# A helical minibinder on a putative TetR family regulator

The starting design is a 78-residue minibinder of three helices. It lays its second helix across a surface of helices and loops on its target, a putative TetR family transcriptional regulator from Mycobacteriales, with the tip of its third helix alongside. All structures and binding outcomes here come from computation, not laboratory measurement.

Target sequence: MPVTVDHEERRTQIIDGVLRLAAREGLRGVSMRAAAASAGVSLRLVQYYFGTKNDLLAATLTELTRRSDSRWRRRIEELGADATPREMIEAYIDEALPTDEESRRFHLVYRDYLTLTLTGDSVERAPFVAGPRDSHRRLTGLLDDARAAGELNSDRDPATEAWHVIALEHGLSTALLLGLHTAESAKSVVDDHLDRLFTHPDRPAPHAVG

Starting design: SKADEIVAAKLAQLKALRKAAKEAIKNGADNEEIDKFIRALNILTRAIKKQIKEHGVDPELEKEVEEEIELVQEVLRS

Modelled complex:
């Protein structure tokens, strides 16, 4: 019963300790005891807030997803109140691609967590799928808005096109991590895709007069 | 003028939507609800700006629109 420290601040302190440890050793190197040492707290306190190692790892991924969402909202705020659906989708992709150290760290932890779920380490799947599910809902809404405004080239289903954007981002993220793309060349692929997906309001038609 | 009436009506809608969004966020709205508000605010802001660009509006009313857009941006920061 800590009366002098906010519950959420203590959880965040421990999660930050896990992230520092994971950056050096990967998630497989995380134990409740090592997390406690990294966070500068007792093992008993880590067990009190999280219970098990798998719950601690799930909370860590949930927190990374929350931080990524917060960064996306700041990008949206910087665009202004009149941001277009296309601009908001571009901000989603900019946040998702591993082009700086923080986004790269997110991708490494996210992929390490996936490996744990696939190798039978009994980690919970829900935190892993929550992010993509939220992304798909968000992108579908933005594509619906673009379609309603006559800004979408395709007569395709917005929910299906949202999966195309997610798949493209996932593939480009892998290519960036492997060094097959630079940030600039990855952005060129994104721009090409979005240029085909969205109408261009001022593009002259072939043989147009005027 | 008719252009002024259209902008005034849209401005009233924007004010109501901004206040609803701010209240929902204060009451702990989830990400899905917040995303819907962000989209609705952007759609309406774009509609007002398009109307003003294409048809003009009384300068005092345009100033009120600019002030409201600034308040919308404050909600988006949250």
């Amino acid at each position: 019963m800590p009366v002098t420290v906010d519950h959420e601040e203590r959880r965040t302190q421990i999660i930050d300790g896990v992230l520092r440890l994971a950056a050096r050793e990967g998630l497989r190197g995380v134990s409740m005891r090592a997390a406690a040492a990294s966070a500068g707290v007792s093992l008993r306190l880590v067990q009190y807030y999280f219970g098990t190692k798998n719950d601690l790892l799930a909370a860590t991924l949930t927190e990374l997803t929350r931080r990524s969402d917060s960064r996306w909202r700041r990008r949206i705020e910087e665009l202004g109140a009149d941001a277009t659906p296309r601009e908001m989708i571009e901000a989603y992709i900019d946040e998702a691609l591993p082009t700086d150290e923080e986004s790269r760290r997110f991708h490494l932890v996210y992929r390490d967590y996936l490996t744990l779920t696939l190798t039978g380490d009994s980690v919970e799947r829900a935190p892993f799928v929550a992010g993509p599910r939220d992304s798909h809902r968000r992108l579908t809404g933005l594509l619906d808005d673009a379609r309603a405004a006559g800004e979408l080239n395709s007569d395709r289903d917005p929910a299906t096109e949202a999966w195309h954007v997610i798949a493209l981002e996932h593939g480009l993220s892998t290519a960036l991590l492997l060094g097959l793309h630079t940030a600039e060349s990855a952005k060129s692929v994104v721009d090409d895709h979005l240029d085909r997906l969205f109408t261009h309001p001022d593009r002259p038609a072939p043989h147009a007069v005027g | 003028s008719k252009a002024d009436e259209i902008v005034a009506a849209k401005l009233a809608q924007l004010k109501a939507l901004r206040k609803a969004a701010k209240e929902a966020i204060k009451n702990g709205a989830d990400n899905e609800e917040i995303d819907k508000f962000i989209r609705a605010l952007n759609i309406l802001t774009r509609a007002i700006k398009k109307q003003i660009k294409e048809h003009g509006v009384d300068p005092e009313l345009e100033k009120e629109v600019e002030e409201e857009i600034e308040l919308v941006q404050e909600v988006l920061r949250s």

At one end of helix 2, the binder's Asn31, Glu32, Ile34 and Asp35 face a basic cluster formed by the target's Arg73, Arg137 and Arg138. Farther along, the charges reverse: the binder's Arg39, Arg46 and Lys49 form salt bridges with the target's Asp145, Glu151 and Asp82, respectively. Between them, the binder's Asn42 rests on the target's Met88. From helix 3, Leu76 lies against the target's Ala81, and Arg77 pairs with the target's Glu77.

Each trial alters the parent sequence, meaning the best design so far, and is compared with it.

## Helix 2 beside the target's Arg73

The first trial makes the replacement Ile34Met, and by the model's reckoning the variant is a much weaker binder than the parent sequence. Ile34 lies against the target's Arg73, whose long aliphatic stem can support a hydrophobic neighbour. With methionine, the binder has no reliable placement on the target. A flexible, unbranched chain may fill this spot less well in the starting design, though one contact hardly explains so large a change.

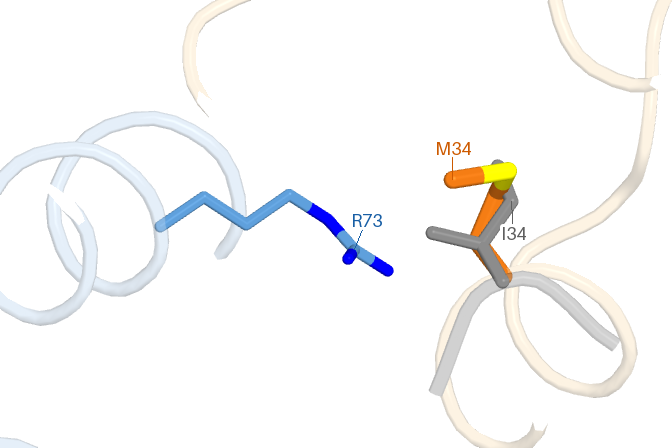
Ile34Met beside the target's Arg73, with the old side chain in gray, the new one in orange and target residues in blue. Each close-up shows one of several predicted models, with close polar atoms joined by dashes; the text follows the consensus of the predictions, so the two can differ.

Against the parent sequence, Ile38Ser likely loses on binding by a wide margin. Ile38 only grazes the target's Arg73 and Ile76, yet the serine variant has no well-defined bound position. Serine is small, polar and less favorable to a helix, so the cost may involve the binder's own structure as well as the interface.

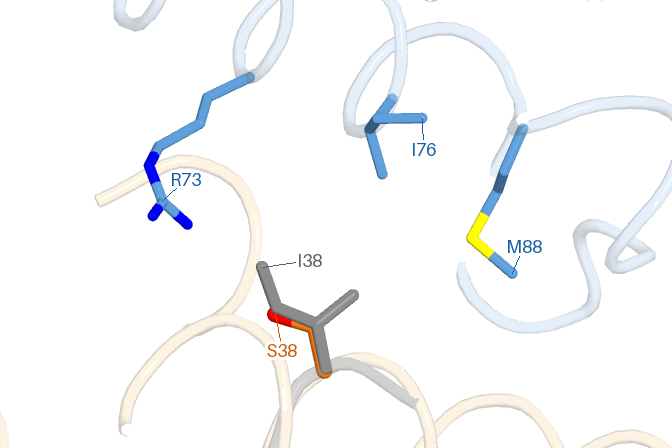
Ile38Ser laid onto the parent's pose, with the target's Arg73, Ile76 and Met88.

## The target's loop around Asp82

With Arg46Tyr+Val72Trp in place, the binder is predicted to underperform the parent sequence severely. Arg46 rests on the target's Asp82 and Thr84 while pairing with Glu151, and the binder's Val72 just brushes the target's Ala81. The variant cannot be placed with confidence. Tyrosine gives up the salt bridge and tryptophan may crowd the loop, but their effects cannot be separated.

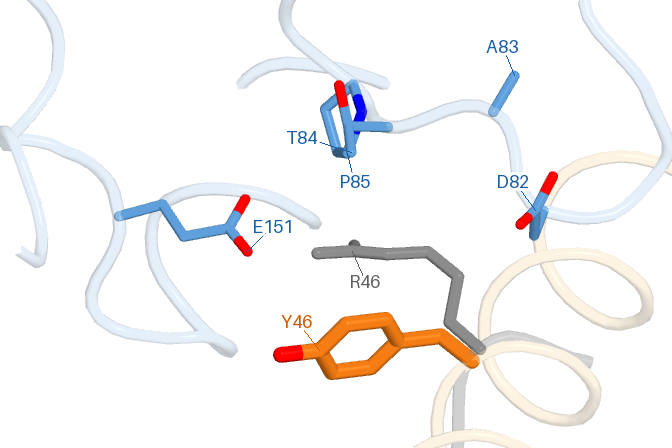
Arg46Tyr laid onto the parent's pose, with the target's Asp82, Ala83, Thr84, Pro85 and Glu151.

Carrying Lys49Thr, the binder is probably far weaker than the parent sequence. Lys49 both lies along the target's Asp82 and pairs with its carboxylate. Threonine has neither the reach nor the charge for this, and no dependable complex emerges. Because the replacement is made alone, it suggests that a long, positive side chain matters here.

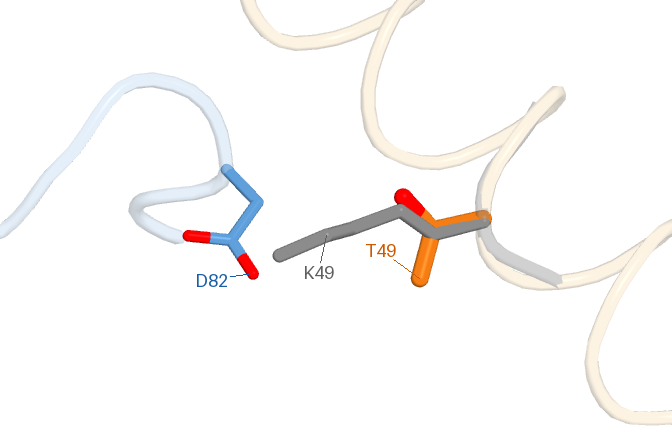
Lys49Thr laid onto the parent's pose, with the target's Asp82.

## The flanks and the acidic patch

The Asn31His+Leu76Lys variant looks, in the prediction, like a large step backward. In the parent, Asn31 hydrogen-bonds to the target's Arg73, and Leu76 covers the target's Ala81. Afterward, the binding arrangement is uncertain. Histidine changes the hydrogen-bonding geometry and lysine brings charge to a nonpolar contact; either or both could be responsible.

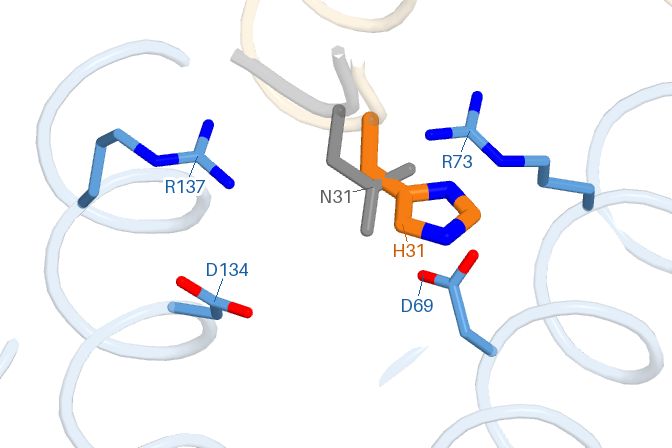
Asn31His laid onto the parent's pose, with the target's Asp69, Arg73, Asp134 and Arg137.

By the model's reckoning, Ile34Leu gives a much weaker binder than the parent sequence. The packing of Ile34 on the target's Arg73 gives way to a complex with no settled geometry. Leucine has the same size and a similar hydrophobicity but branches one carbon farther out. Together with the methionine result, this suggests that the starting design is sensitive to shape at this position.

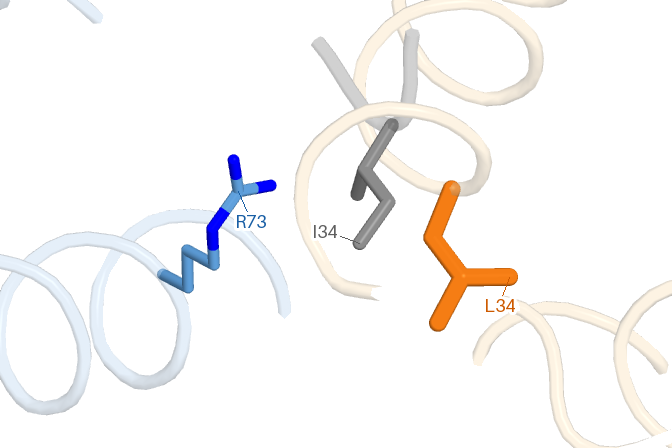
Ile34Leu beside the target's Arg73.

Set against the parent sequence, Arg46Glu likely loses heavily on binding. The arginine's contacts with the target's Asp82, Thr84 and Glu151 are lost along with any convincing placement of the binder. Glutamate would put a negative charge near two target carboxylates, plausibly turning attraction into repulsion. This trial shows that altering position 46 alone is enough for a large predicted loss.

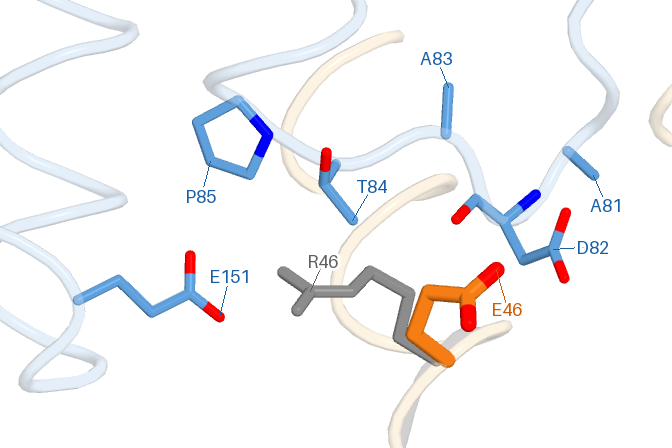
Arg46Glu laid onto the parent's pose, with the target's Ala81 through Pro85 and Glu151.

With Leu76Ile+Arg77Ala in place, the binder is expected to fall far short of the parent sequence. Leu76 and Arg77 tie helix 3 to the target's Ala81 and Glu77, and the variant finds no clear seat. Alanine cannot form the salt bridge, while isoleucine reshapes the hydrophobic contact. The share due to each is unknown.

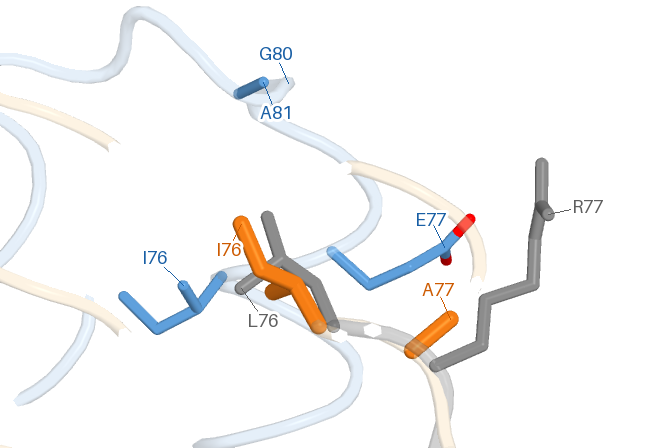
Leu76Ile+Arg77Ala laid onto the parent's pose, with the target's Ile76, Glu77, Gly80 and Ala81.

## The binder's framework and the middle of helix 2

Carrying Lys22Arg+Glu33Gln, the binder probably binds about as well as the parent sequence. Neither position, one in helix 1 and one in helix 2, keeps a steady contact with the target before or after. Retaining one charge and neutralizing another away from the interface appears to matter little, and the pair is not kept.

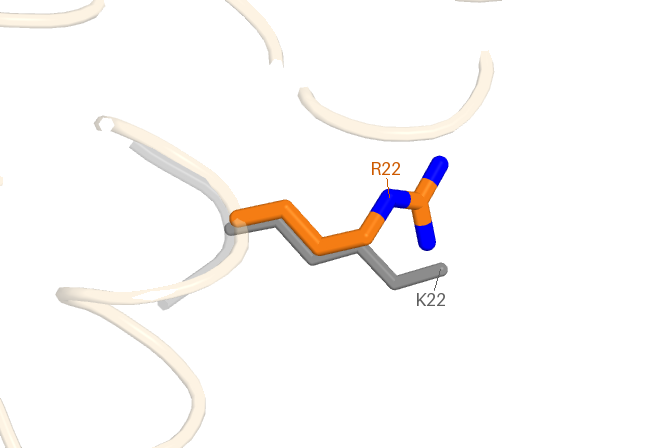
Lys22Arg, with no target residue close enough to be drawn.

The Lys10Leu+Asn42Ser variant looks like an improvement in predicted binding. Position 10, in helix 1, stays clear of the target. Position 42 trades packing on the target's Met88 for a hydrogen bond to the backbone of Ala83, and the binder's Asn31 gains a hydrogen bond to the target's Asp69. A small hydroxyl group may suit a close approach to the loop, although an indirect contribution from Leu10 cannot be excluded. Both replacements enter the parent sequence.

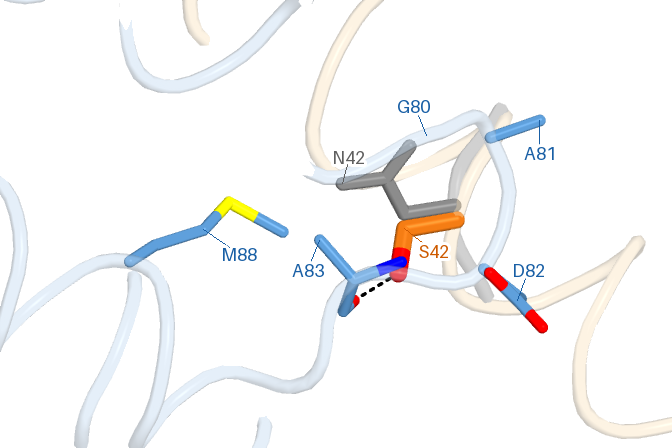
Asn42Ser with the target's Gly80, Ala81, Asp82, Ala83 and Met88.

By the model's reckoning, Ile38Tyr+Ser42Arg makes a weaker binder than this new parent sequence. Arg42 exchanges the serine's bond to Ala83 for hydrogen bonds to the target's backbone at Ile76 and Gly80, and presses against Ala81 and Met88. Tyr38 loses the isoleucine's light touch on the target's Ile76 and Met88. Elsewhere, the binder's Asn31 loses its bonds to the target's Asp69 and Arg73, and Ile34 leaves Arg73. The bulkier pair may lever that end of helix 2 away, so that local gains come at a greater cost along the helix.

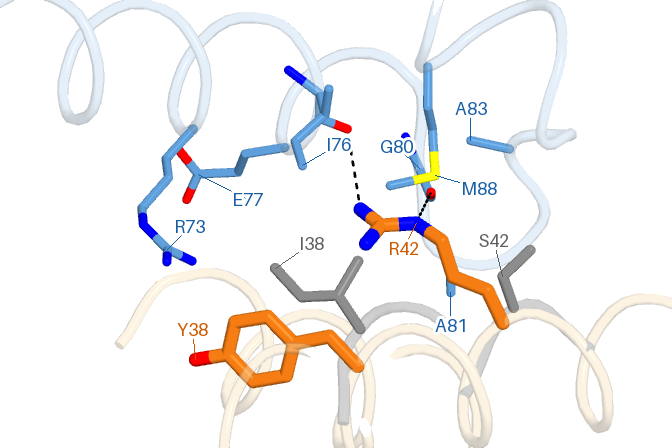
Ile38Tyr+Ser42Arg with the target's Arg73, Ile76, Glu77, Gly80, Ala81, Ala83 and Met88.

Against the parent sequence, Glu5Lys+Ile34Met likely wins on binding, and both replacements are carried forward. Position 5, in helix 1, has no lasting target contact with either charge, and Met34 only skims the target's Arg73, where isoleucine packed against it. These contacts do not explain the gain. Ile34Met alone was strongly unfavorable in the starting design, but here it is accompanied by Lys5, Leu10 and Ser42. Its effect evidently depends on the surrounding sequence.

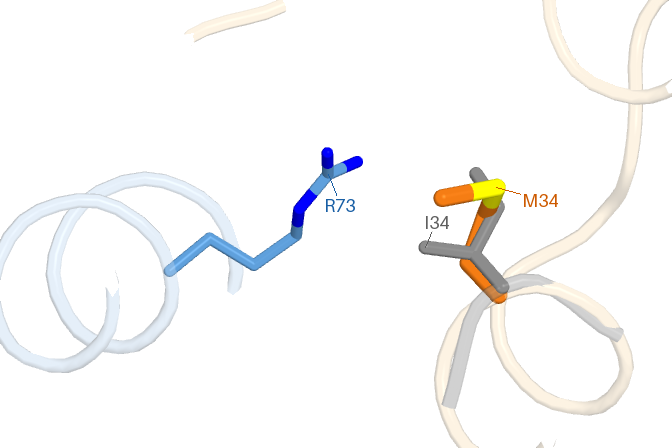
Ile34Met in the Glu5Lys+Ile34Met variant, beside the target's Arg73.

With Lys22Ala in place, the binder is predicted to roughly match the parent sequence. Neither lysine nor alanine engages the target from this site in helix 1. As with arginine earlier, the position appears tolerant, and the parent retains Lys22.

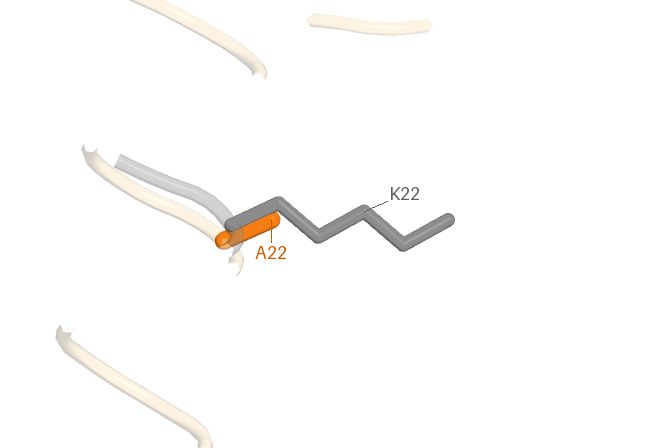
Lys22Ala, with no target residue near enough to appear.

Carrying Leu41Asp+Ile43Phe, the binder is probably much weaker than the parent sequence. Leu41 lightly meets the target's Ala81, and Ile43 sits against the target's Asp145; the variant has no trustworthy docking position. Aspartate puts charge in a hydrophobic position and may unsettle the helix, while phenylalanine may be too large for its space. The trial does not distinguish between these explanations.

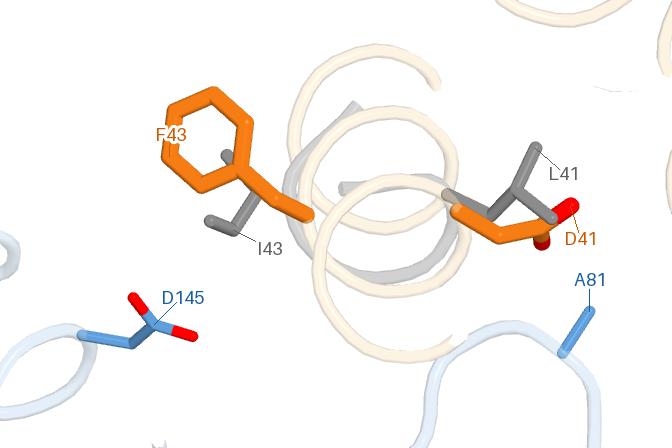
Leu41Asp+Ile43Phe with the target's Ala81 and Asp145.

## Helix 3 and the surrounding positions

In the model, Asn31Arg+Gln73Tyr looks like a major setback. In the current parent, Asn31 lies loosely by the target's Asp69 and Arg137, and the binder's Gln73 packs against the target's Ala81. The variant moves to a different pose, where Tyr73 meets the target's Arg10 and Leu45, and Arg31 comes close to the like charge of the target's Arg33. An added arginine may be unwelcome at the original basic cluster, or tyrosine may fit poorly against the loop.

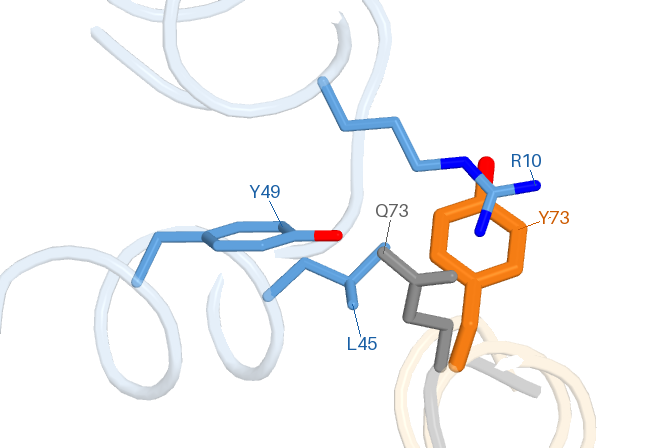
Gln73Tyr, with the old binder laid onto the new pose beside the target's Arg10, Leu45 and Tyr49.

By the model's reckoning, the Ala20Glu variant is a stronger binder than the parent sequence, and it becomes the new parent. Position 20 in helix 1 makes no steady target contact as either residue, so the contacts offer no explanation. Glutamate might stabilize the helix by pairing with a nearby binder lysine, or alter the overall charge balance, but both ideas are conjecture.

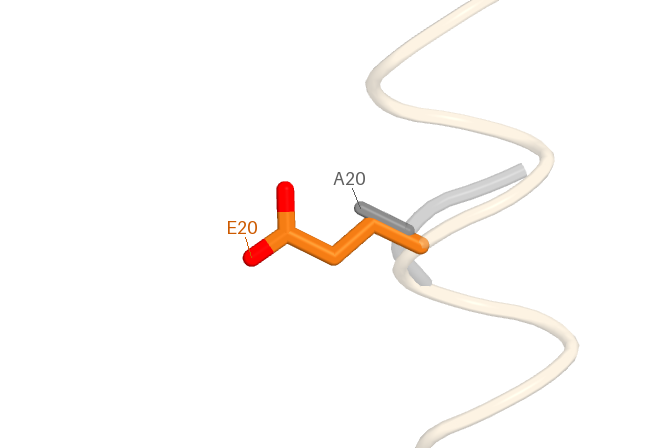
Ala20Glu, with no target residue within drawing distance.

Compared with the parent sequence, Gln73Leu likely loses a great deal of binding. The binder's Gln73 rests on the target's Ala81, whereas the leucine variant adopts no reliable bound arrangement. Leucine might seem a natural partner for alanine, but a loop also exposes polar backbone groups. Glutamine's slender chain and amide tip may suit that setting better than leucine or the tyrosine tried earlier.

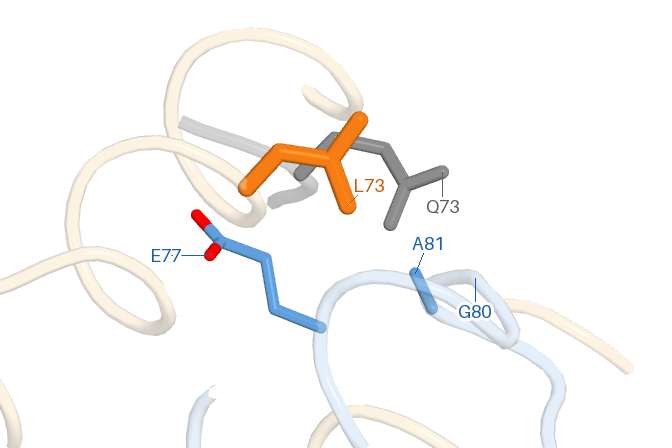
Gln73Leu with the target's Glu77, Gly80 and Ala81.

## The arginines of helix 2

With Arg39Leu+Arg46Asp in place, the binder is expected to underperform the parent sequence by a long way. Arg39 hydrogen-bonds to the backbone of the target's Gly141, lies across Gly141, Leu142 and Asp145, and forms a salt bridge with Asp145. Arg46 still spans the target's Asp82, Thr84 and Glu151. Without these arginines, the complex is poorly defined. Leucine cannot make the polar contacts, and aspartate repeats the charge reversal at position 46, so the separate cost of losing Arg39 remains unknown.

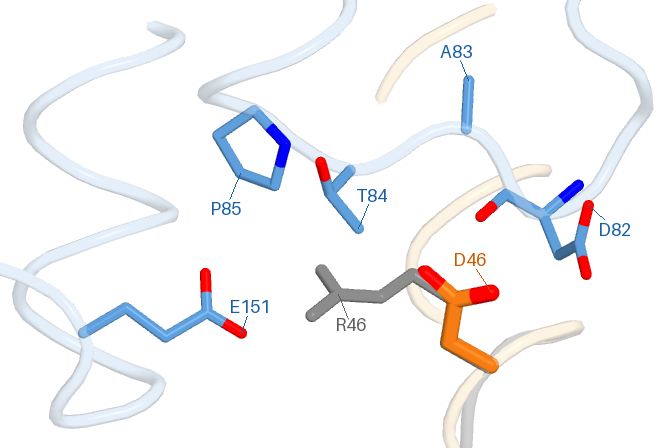
Arg46Asp laid onto the parent's pose, with the target's Asp82, Ala83, Thr84, Pro85 and Glu151.

## What the target favors in a binder

The best design overall carries Glu5Lys+Lys10Leu+Ala20Glu+Ile34Met+Asn42Ser. It has a confidently modelled interface and is predicted to bind far better than the starting design.

Final design: SKADKIVAALLAQLKALRKEAKEAIKNGADNEEMDKFIRALSILTRAIKKQIKEHGVDPELEKEVEEEIELVQEVLRS

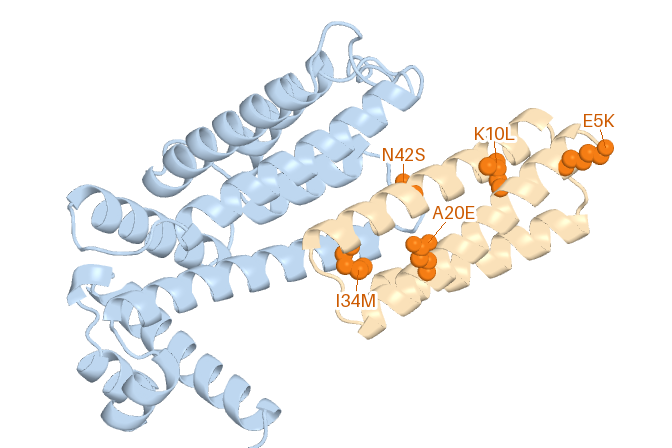
The whole final complex, with the target in pale blue, the binder in pale orange and the side chains that differ from the start as orange spheres.

The predictions favor a helix 2 whose charges complement the target's. At one end, the binder's Asn31 hydrogen-bonds to the target's Arg73, Glu32 rests on Arg137, and Asp35 pairs with Arg137 and Arg138. Farther along, long positive side chains at binder positions 39, 46 and 49 meet the target's Asp145, Glu151 and Asp82. Single replacements support this at 46 and 49; the case for 32, 35 and 39 rests mainly on their contacts.

Between these charges, the favored side chains are modest in size: Ser42 reaches the backbone of the target's Ala83, Ile43 lies against Asp145, and Thr45 against Ala81 and Asp82. Positions 38 and 41 fare best with their original aliphatic residues, and the preference at 34 depends on context. On helix 3, Val72, Gln73 and Leu76 gather around the target's Ala81, while Arg77 pairs with its Glu77.

The predictions disfavor a negative charge at binder position 46, threonine at 49, serine at 38 and leucine at 73. Bulkier residues along the interface also fare poorly, though mostly in paired replacements. Helix 1 makes no steady contact with the target, yet every predicted gain includes a replacement there, so the binder's framework deserves attention alongside its binding face.